Notes on an antibody Fv against a phage ECF sigma factor

A lone phenylalanine on a target helix is the landmark of this site, because both chains of the antibody rest against it. Around it lie a tryptophan and a tyrosine, a glycine-aspartate loop, and a scatter of acidic and basic side chains. The target is an ECF sigma factor from an unclassified member of the Caudoviricetes, the tailed phages, and the sequence may be only one domain of it. Sigma factors direct RNA polymerase to promoters. Every structure here was computed, and every verdict on binding was read from those models; nothing was measured.

Target: MDRGLIKYFWDCGDSQIIEFAMIRARLNRREKEAVSLLLDECYTQEKAAEVMDISVRNVQKIWYSAADKLLSIPWVVAYAKELKNK
Starting antibody, heavy and light chains: VH: QVHLVQSGSELKKPGASVKVSCKASGYSISELVIKWVRQAPGQGLEWMGWIFAIAGFSAYAQGFTGRFVFSLDTSVDTAFLEISSLKTEDTGIYYCATSIVGSSSSSSGRPRPFDVWGRGTLVTVSS VL: QSVLTQPPSASGTPGQSVNISCSGSSSNIGRSPVYWYQQLPGTAPKLLIYRNRRRLSGVPDRFSGSKSDTSASLAISGLRSEDEADYYCATNEDGSVVLLFGGGTKLTVL

The two are predicted to dock like this:
Amino acid sequence: MDRGLIKYFWDCGDSQIIEFAMIRARLNRREKEAVSLLLDECYTQEKAAEVMDISVRNVQKIWYSAADKLLSIPWVVAYAKELKNK
Amino acid sequence: QVHLVQSGSELKKPGASVKVSCKASGYSISELVIKWVRQAPGQGLEWMGWIFAIAGFSAYAQGFTGRFVFSLDTSVDTAFLEISSLKTEDTGIYYCATSIVGSSSSSSGRPRPFDVWGRGTLVTVSS
Amino acid sequence: QSVLTQPPSASGTPGQSVNISCSGSSSNIGRSPVYWYQQLPGTAPKLLIYRNRRRLSGVPDRFSGSKSDTSASLAISGLRSEDEADYYCATNEDGSVVLLFGGGTKLTVL
């Protein structure tokens, strides 16, 4: 599954369904923080690691975990693909 | 171009029901997150909730979990808000809204959504 | 009393800058993104800012959003008479899938 699909979903313009997806995926606090820093603030992983006071390697692990959780939800994948194709 | 066209004003008595429509043009309603917002006369905005066919889900704000029902008819690309057992405090303007990914400036490299609102439907409930 | 507290009014003169505040709590603004809506007299609302500071398509750069801890602010620079409107902040309680509006601020441009 292409983790790059998450940015299309995140840019859908309706944050209520983003919150719904995060709840359904059971993202934890660190996962929500990492996704927001990378996708809302557009930080590099290095900058996000600095803000979160953890290693770059840990930012990557948290990001992969968050993205994989969101992409495990079939309607999130379907919607992200719709948005990518527009 | 996407437009949300809402049904006309309604005058009802307490205890009746009303069904407000919100027709999408330019997109299939099944692709849209349809949000509903109420505004009582001279008052602020209240989020009522949303319905999204792709997610197969509707969410209602606290205070709107009883008499208020969102639905969709994809054959005519129309969303509906049904209010049963109308009360005088239900008087207000009911808006539908969505966000569209599509277009414009992307100097940052990411598309910016458009915000699309219906004009609103006035529902007046008086004895 | 709204969960999100906004001043009931604000004012400025053309060309000035103005800030409209939105005060909440750690369970909402502190943990959830903030949105700003504009409602011109007699019209439907319009989303200006989503997810704290991102502008929607067609929204001029003179509108900007920010937040710190449990408060958020909408800044409008270079005020114009067409900016006279009601402005609402919105956010969700942590764990909620529906937004809540602030009480609104009526901006007058003198």

Residues were numbered sequentially along each chain. The landmark is F20 of the target. In the starting model, heavy-chain W50 and F57 and light-chain V97 packed on it. Heavy-chain F52 reached I17, W75 and Y79, heavy-chain K35 paired with D14, and light-chain arginines faced D11, D40 and E41. Each round was compared with the parent sequence, meaning the best design up to that point.

The first round made two light-chain changes, P33K in CDR-L1 and S96D in CDR-L3. The pair was predicted to bind more tightly than the parent sequence, and both were carried forward. P33 had only grazed E19, whereas K33 formed a salt bridge with D40 and a hydrogen bond to S36. D96 stayed at the margin near E19, much as S96 had. The new charge pair with D40 probably helped, but the two changes were never separated.

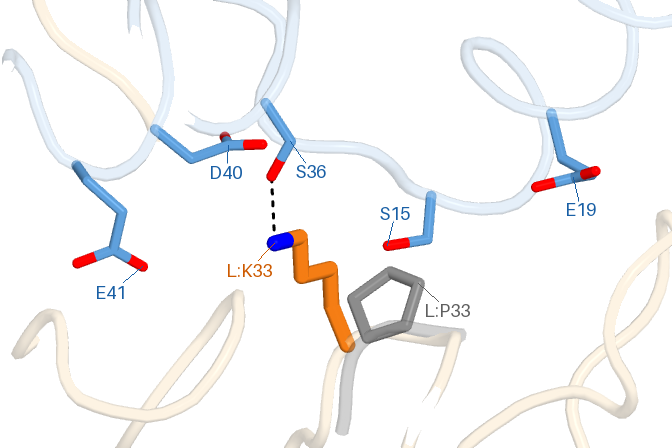
Light-chain P33K, with the old side chain in gray, the new one in orange and target residues S15, E19, S36, D40 and E41 in blue. Dashes in these pictures mark polar contacts in a single prediction; only those that persist from model to model count as bonds in the text.

The next round combined heavy-chain Y27K in CDR-H1 with light-chain N92R in CDR-L3. The predicted effect was negative, and the parent sequence stayed. Y27 had packed on K86 of the target; K27 put a second positive charge beside it. R92, in contrast, gained a salt bridge with E19, which N92 had only brushed. Repulsion at K86 may have contributed, though the round cannot say which change did the harm.

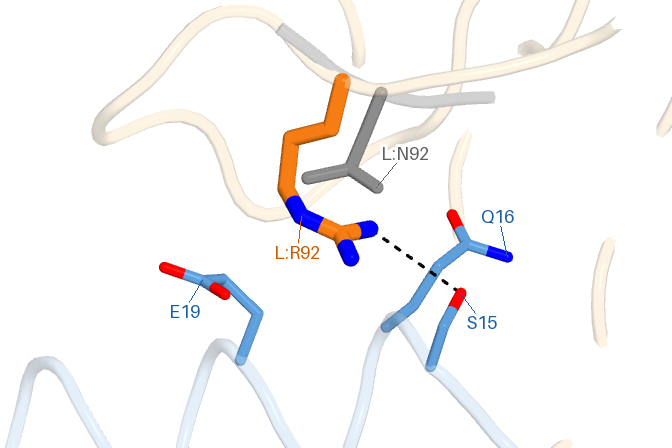
Light-chain N92R beside target residues S15, Q16 and E19.

Heavy-chain S108Y in CDR-H3 was then paired with light-chain D96P in CDR-L3. By the score this version was far inferior, so neither change was kept. S108 had no steady partner, while Y108 packed on K7 and Y8 of the target. P96 touched nothing steadily. Nearby, light-chain D94 lost its salt bridge with K32 and G95 lost its backbone hydrogen bond to E19. Those lost polar contacts may have outweighed the new aromatic one, but the blame cannot be divided between the changes.

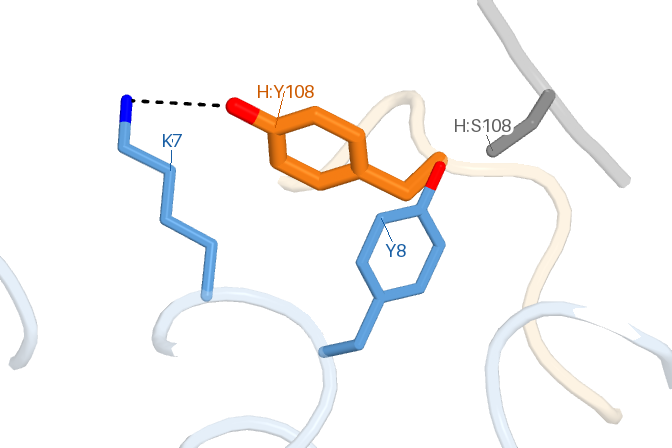
Heavy-chain S108Y near target residues K7 and Y8, with the old binder laid onto the new pose.

Heavy-chain I54K, in CDR-H2, came next. It was predicted to bind about as well as the parent sequence, which was retained. I54 had packed on Y79; K54 kept that contact and added a salt bridge with E82. The gain in charge pairing may have been balanced by the loss of a greasy side chain beside an aromatic one.

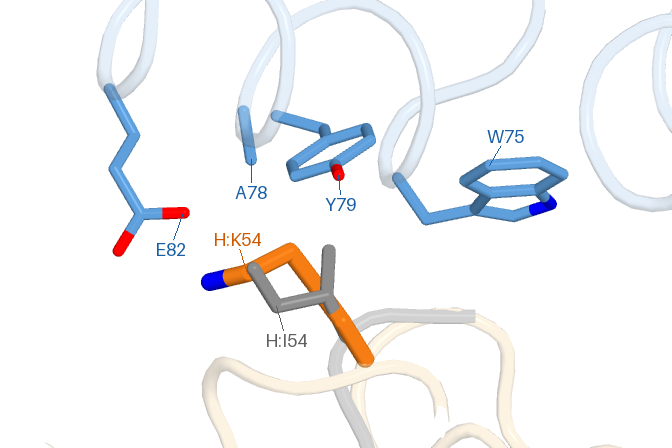
Heavy-chain I54K with target residues W75, A78, Y79 and E82.

In the following round the change was heavy-chain F57L, also in CDR-H2. It was predicted to bind much more weakly, and F57 stayed. Both side chains packed on F20, so the contact itself survived. Leucine is smaller and has no aromatic ring, which may have made it a poorer partner for that phenylalanine. Farther off, light-chain Y35 lost its hydrogen bonds to the backbone of G13 and S15.

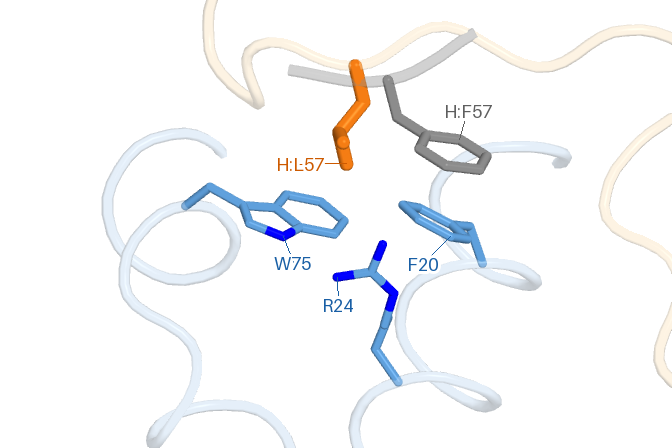
Heavy-chain F57L with target residues F20, R24 and W75.

Heavy-chain V33W placed a large aromatic side chain in CDR-H1. The predicted effect was strongly negative, and the parent sequence was unchanged. V33 had packed on I17. W33 covered more, touching D14, Q16 and I17, but heavy-chain W50 gave up its own contacts with Q16 and I17. The likeliest reading is that the bulkier residue displaced a good neighbor instead of adding to it.

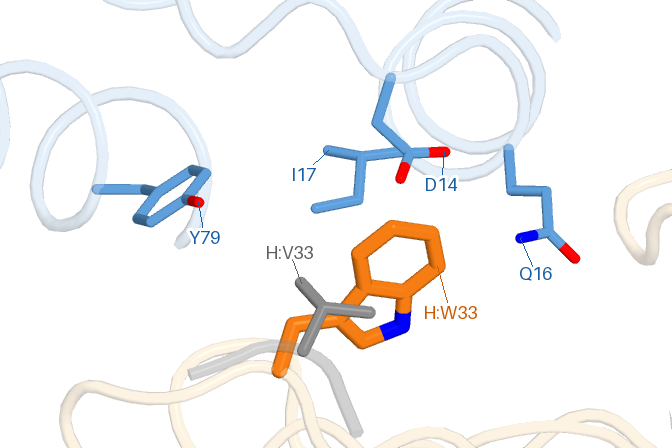
Heavy-chain V33W with target residues D14, Q16, I17 and Y79.

Position 54 of the heavy chain was revisited with I54L. No real difference from the parent sequence was predicted, and isoleucine remained. L54 packed on A78 as well as Y79, where I54 had met only Y79. The two side chains are equal in size and similarly nonpolar, so a near tie is unsurprising.

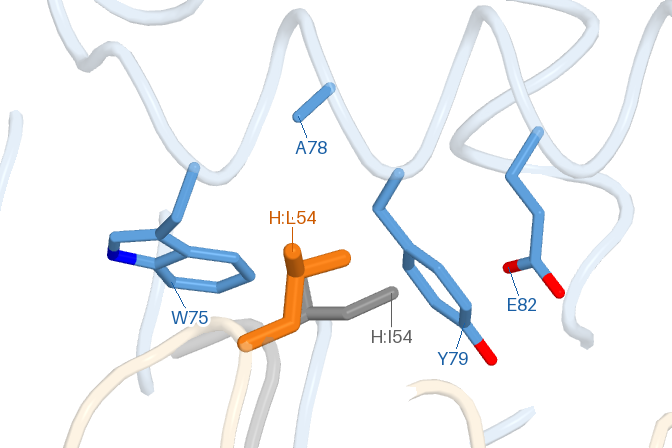
Heavy-chain I54L with target residues W75, A78, Y79 and E82.

Light-chain N52R, in CDR-L2, was inferior by the score, and N52 was kept. The asparagine had scarcely met E41, while R52 formed a salt bridge with it. Yet light-chain R53 already paired with E41 in the starting model, so another arginine may have added little but extra positive charge. Light-chain Y35 also lost its hydrogen bond to the backbone of G13.

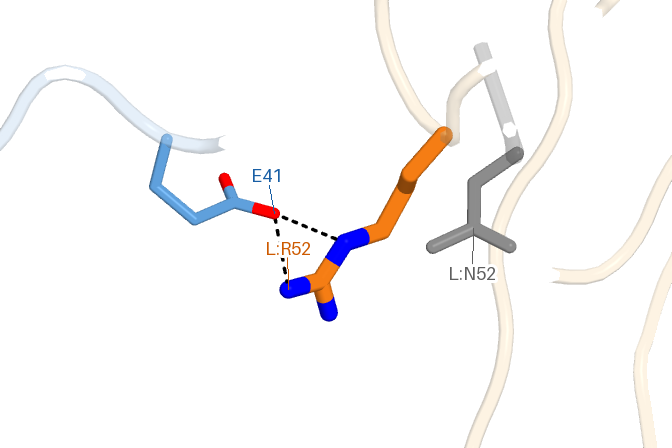
Light-chain N52R with target residue E41.

Heavy-chain F52V trimmed an aromatic side chain in CDR-H2. It was predicted to bind far more weakly than the parent sequence, which stayed in place. F52 had packed on I17, W75 and Y79; V52 held only I17. Heavy-chain F57 moved onto W75, but this evidently did not compensate. Valine is probably too small to fill the space between those target residues.

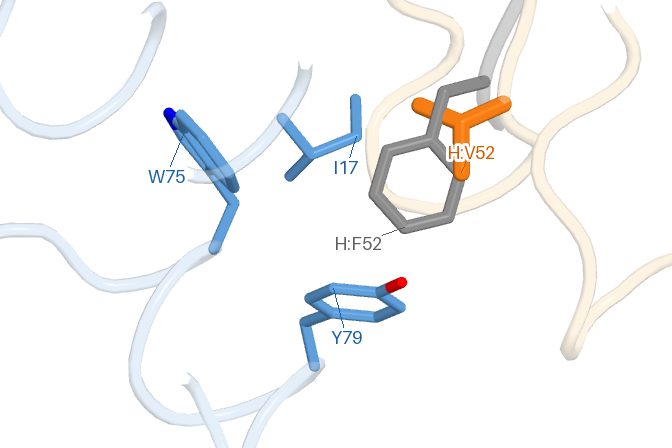
Heavy-chain F52V with target residues I17, W75 and Y79.

Two heavy-chain changes were made together next, E31S in CDR-H1 and G109E in CDR-H3. The predicted effect was negligible, and the parent sequence was retained. E31 had formed a salt bridge with K86 while sitting uncomfortably close to the like charge of E82. S31 gave up both and made a hydrogen bond to E82. Losing an attraction and a repulsion at once might leave little net change. Neither G109 nor E109 had a steady target contact.

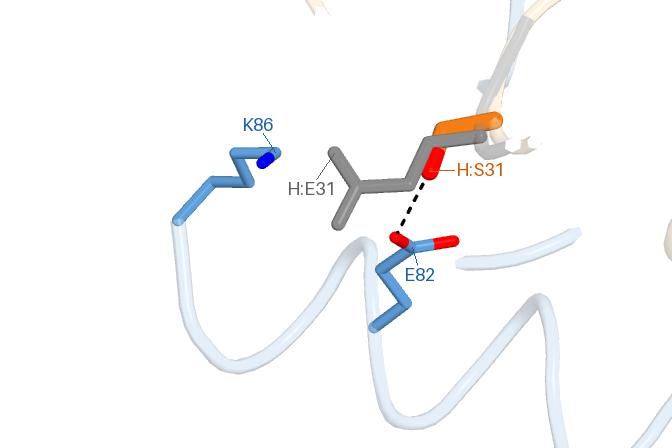
Heavy-chain E31S with target residues E82 and K86.

Light-chain V97P changed the tip of CDR-L3 facing the landmark phenylalanine. It was predicted to bind more tightly, and P97 joined the parent sequence. V97 had packed on E19 and F20; P97 packed on F20 and I23. Exchanging an acidic neighbor for a nonpolar one suits a nonpolar side chain, which may explain the gain. Light-chain N92 also picked up a hydrogen bond to E19.

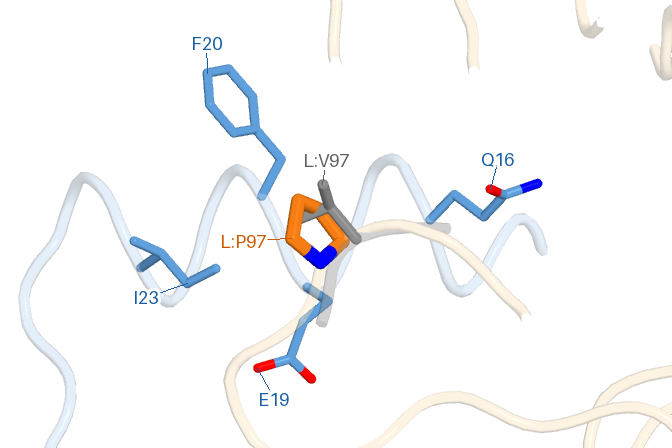
Light-chain V97P with target residues Q16, E19, F20 and I23.

One position along, light-chain V98I was tried on the updated parent sequence. The two were predicted to bind about equally, and valine stayed. Both side chains only skimmed Q16. An extra carbon at so marginal a contact would be expected to matter little.

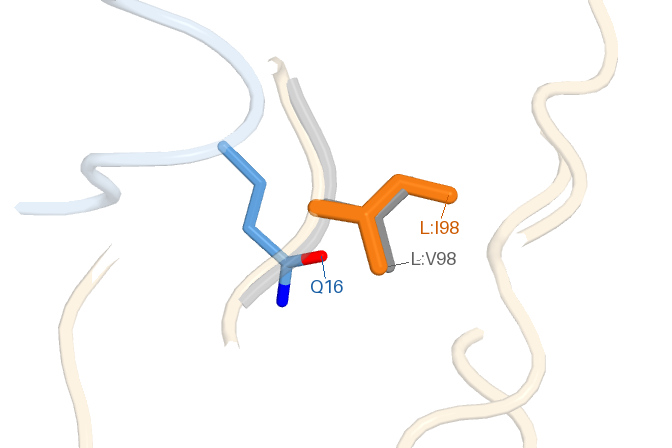
Light-chain V98I with target residue Q16.

Light-chain L99F, still in CDR-L3, was predicted to bind more weakly, and L99 was kept. Leucine had packed on Q16 and made a backbone hydrogen bond to it. F99 retained both and packed on S15 too. However, light-chain R51 lost its hydrogen bond to S15, and light-chain Y50 came away from G13. The larger ring may have crowded these neighbors.

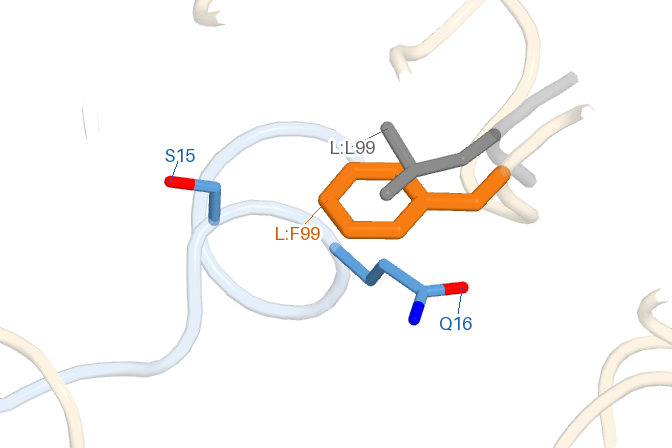
Light-chain L99F with target residues S15 and Q16.

Heavy-chain K35A removed a charged side chain from CDR-H1. By the score it was far inferior, and the lysine stayed. K35 had formed a salt bridge with D14; A35 reached nothing steadily, and the whole modelled pose shifted. Heavy-chain S99 formed a hydrogen bond to D14, but it is uncharged and was probably a weaker substitute. Light-chain Y50 and R51 both lost their packing on G13.

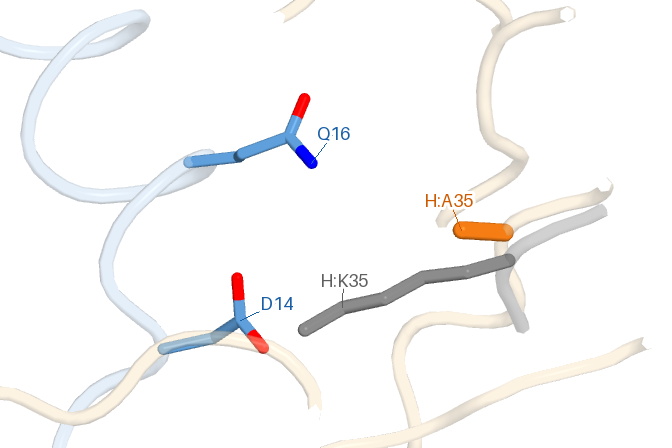
Heavy-chain K35A with target residues D14 and Q16.

Light-chain D94E lengthened an acidic side chain in CDR-L3 by one carbon. Predicted binding was essentially level with the parent sequence, which was left as it stood. D94 had formed salt bridges with R29 and K32 while lying near the like charge of E19. E94 kept both salt bridges and moved clear of E19, while light-chain K33 lost its packing on D40. With the negative charge preserved, similar binding is a reasonable expectation.

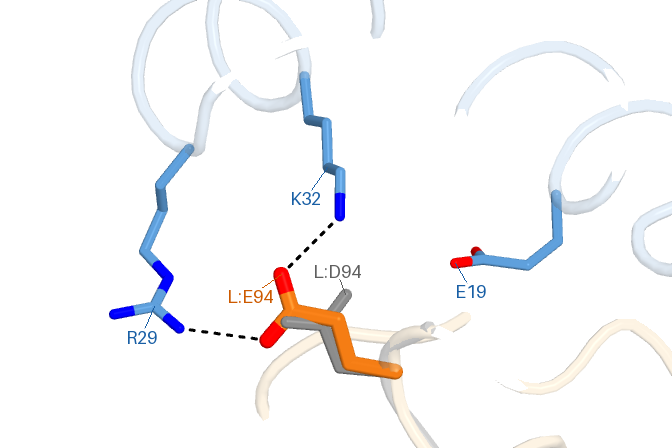
Light-chain D94E with target residues E19, R29 and K32.

The best design overall was therefore the starting antibody with three light-chain changes, P33K, S96D and V97P, and it was predicted to bind more tightly than the start.

Final antibody, heavy and light chains: VH: QVHLVQSGSELKKPGASVKVSCKASGYSISELVIKWVRQAPGQGLEWMGWIFAIAGFSAYAQGFTGRFVFSLDTSVDTAFLEISSLKTEDTGIYYCATSIVGSSSSSSGRPRPFDVWGRGTLVTVSS VL: QSVLTQPPSASGTPGQSVNISCSGSSSNIGRSKVYWYQQLPGTAPKLLIYRNRRRLSGVPDRFSGSKSDTSASLAISGLRSEDEADYYCATNEDGDPVLLFGGGTKLTVL

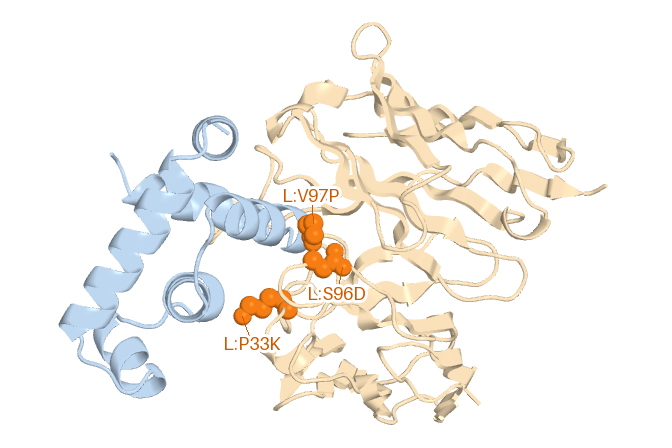
The whole final complex, with the target in pale blue, the binder in pale orange and the side chains that differ from the start as orange spheres.

Taken together, the predictions favor a binder that meets the nonpolar patch of I17, F20, W75 and Y79 with well-sized side chains. Heavy-chain positions 52 and 57 each need phenylalanine more than the smaller residue tried there. Heavy-chain position 33 needs something compact like valine, since tryptophan cost W50 its contacts. Light-chain position 97 favors proline against F20 and I23, and position 99 favors leucine over phenylalanine.

Charge matters where it has an opposite partner. Heavy-chain K35 opposite D14 looks essential, and an acid at light-chain 94 suits R29 and K32, whether aspartate or glutamate. Light-chain K33 opposite D40 is promising, though it was tested only alongside S96D. A salt bridge alone is no guarantee: arginine at light-chain 52 reached E41 and still lost ground. Positive charge beside K86 is best avoided, with the caution that Y27K was tried only together with N92R.

Other positions appear forgiving. Heavy-chain 54 accepted isoleucine, leucine or lysine, and light-chain 98 accepted valine or isoleucine. Heavy-chain E31S also seemed tolerable, though only in company with G109E. Finally, light-chain Y35 deserves protection: its hydrogen bonds to the backbone of G13 or S15 were lost in several of the weaker designs, although Y35 itself was never changed.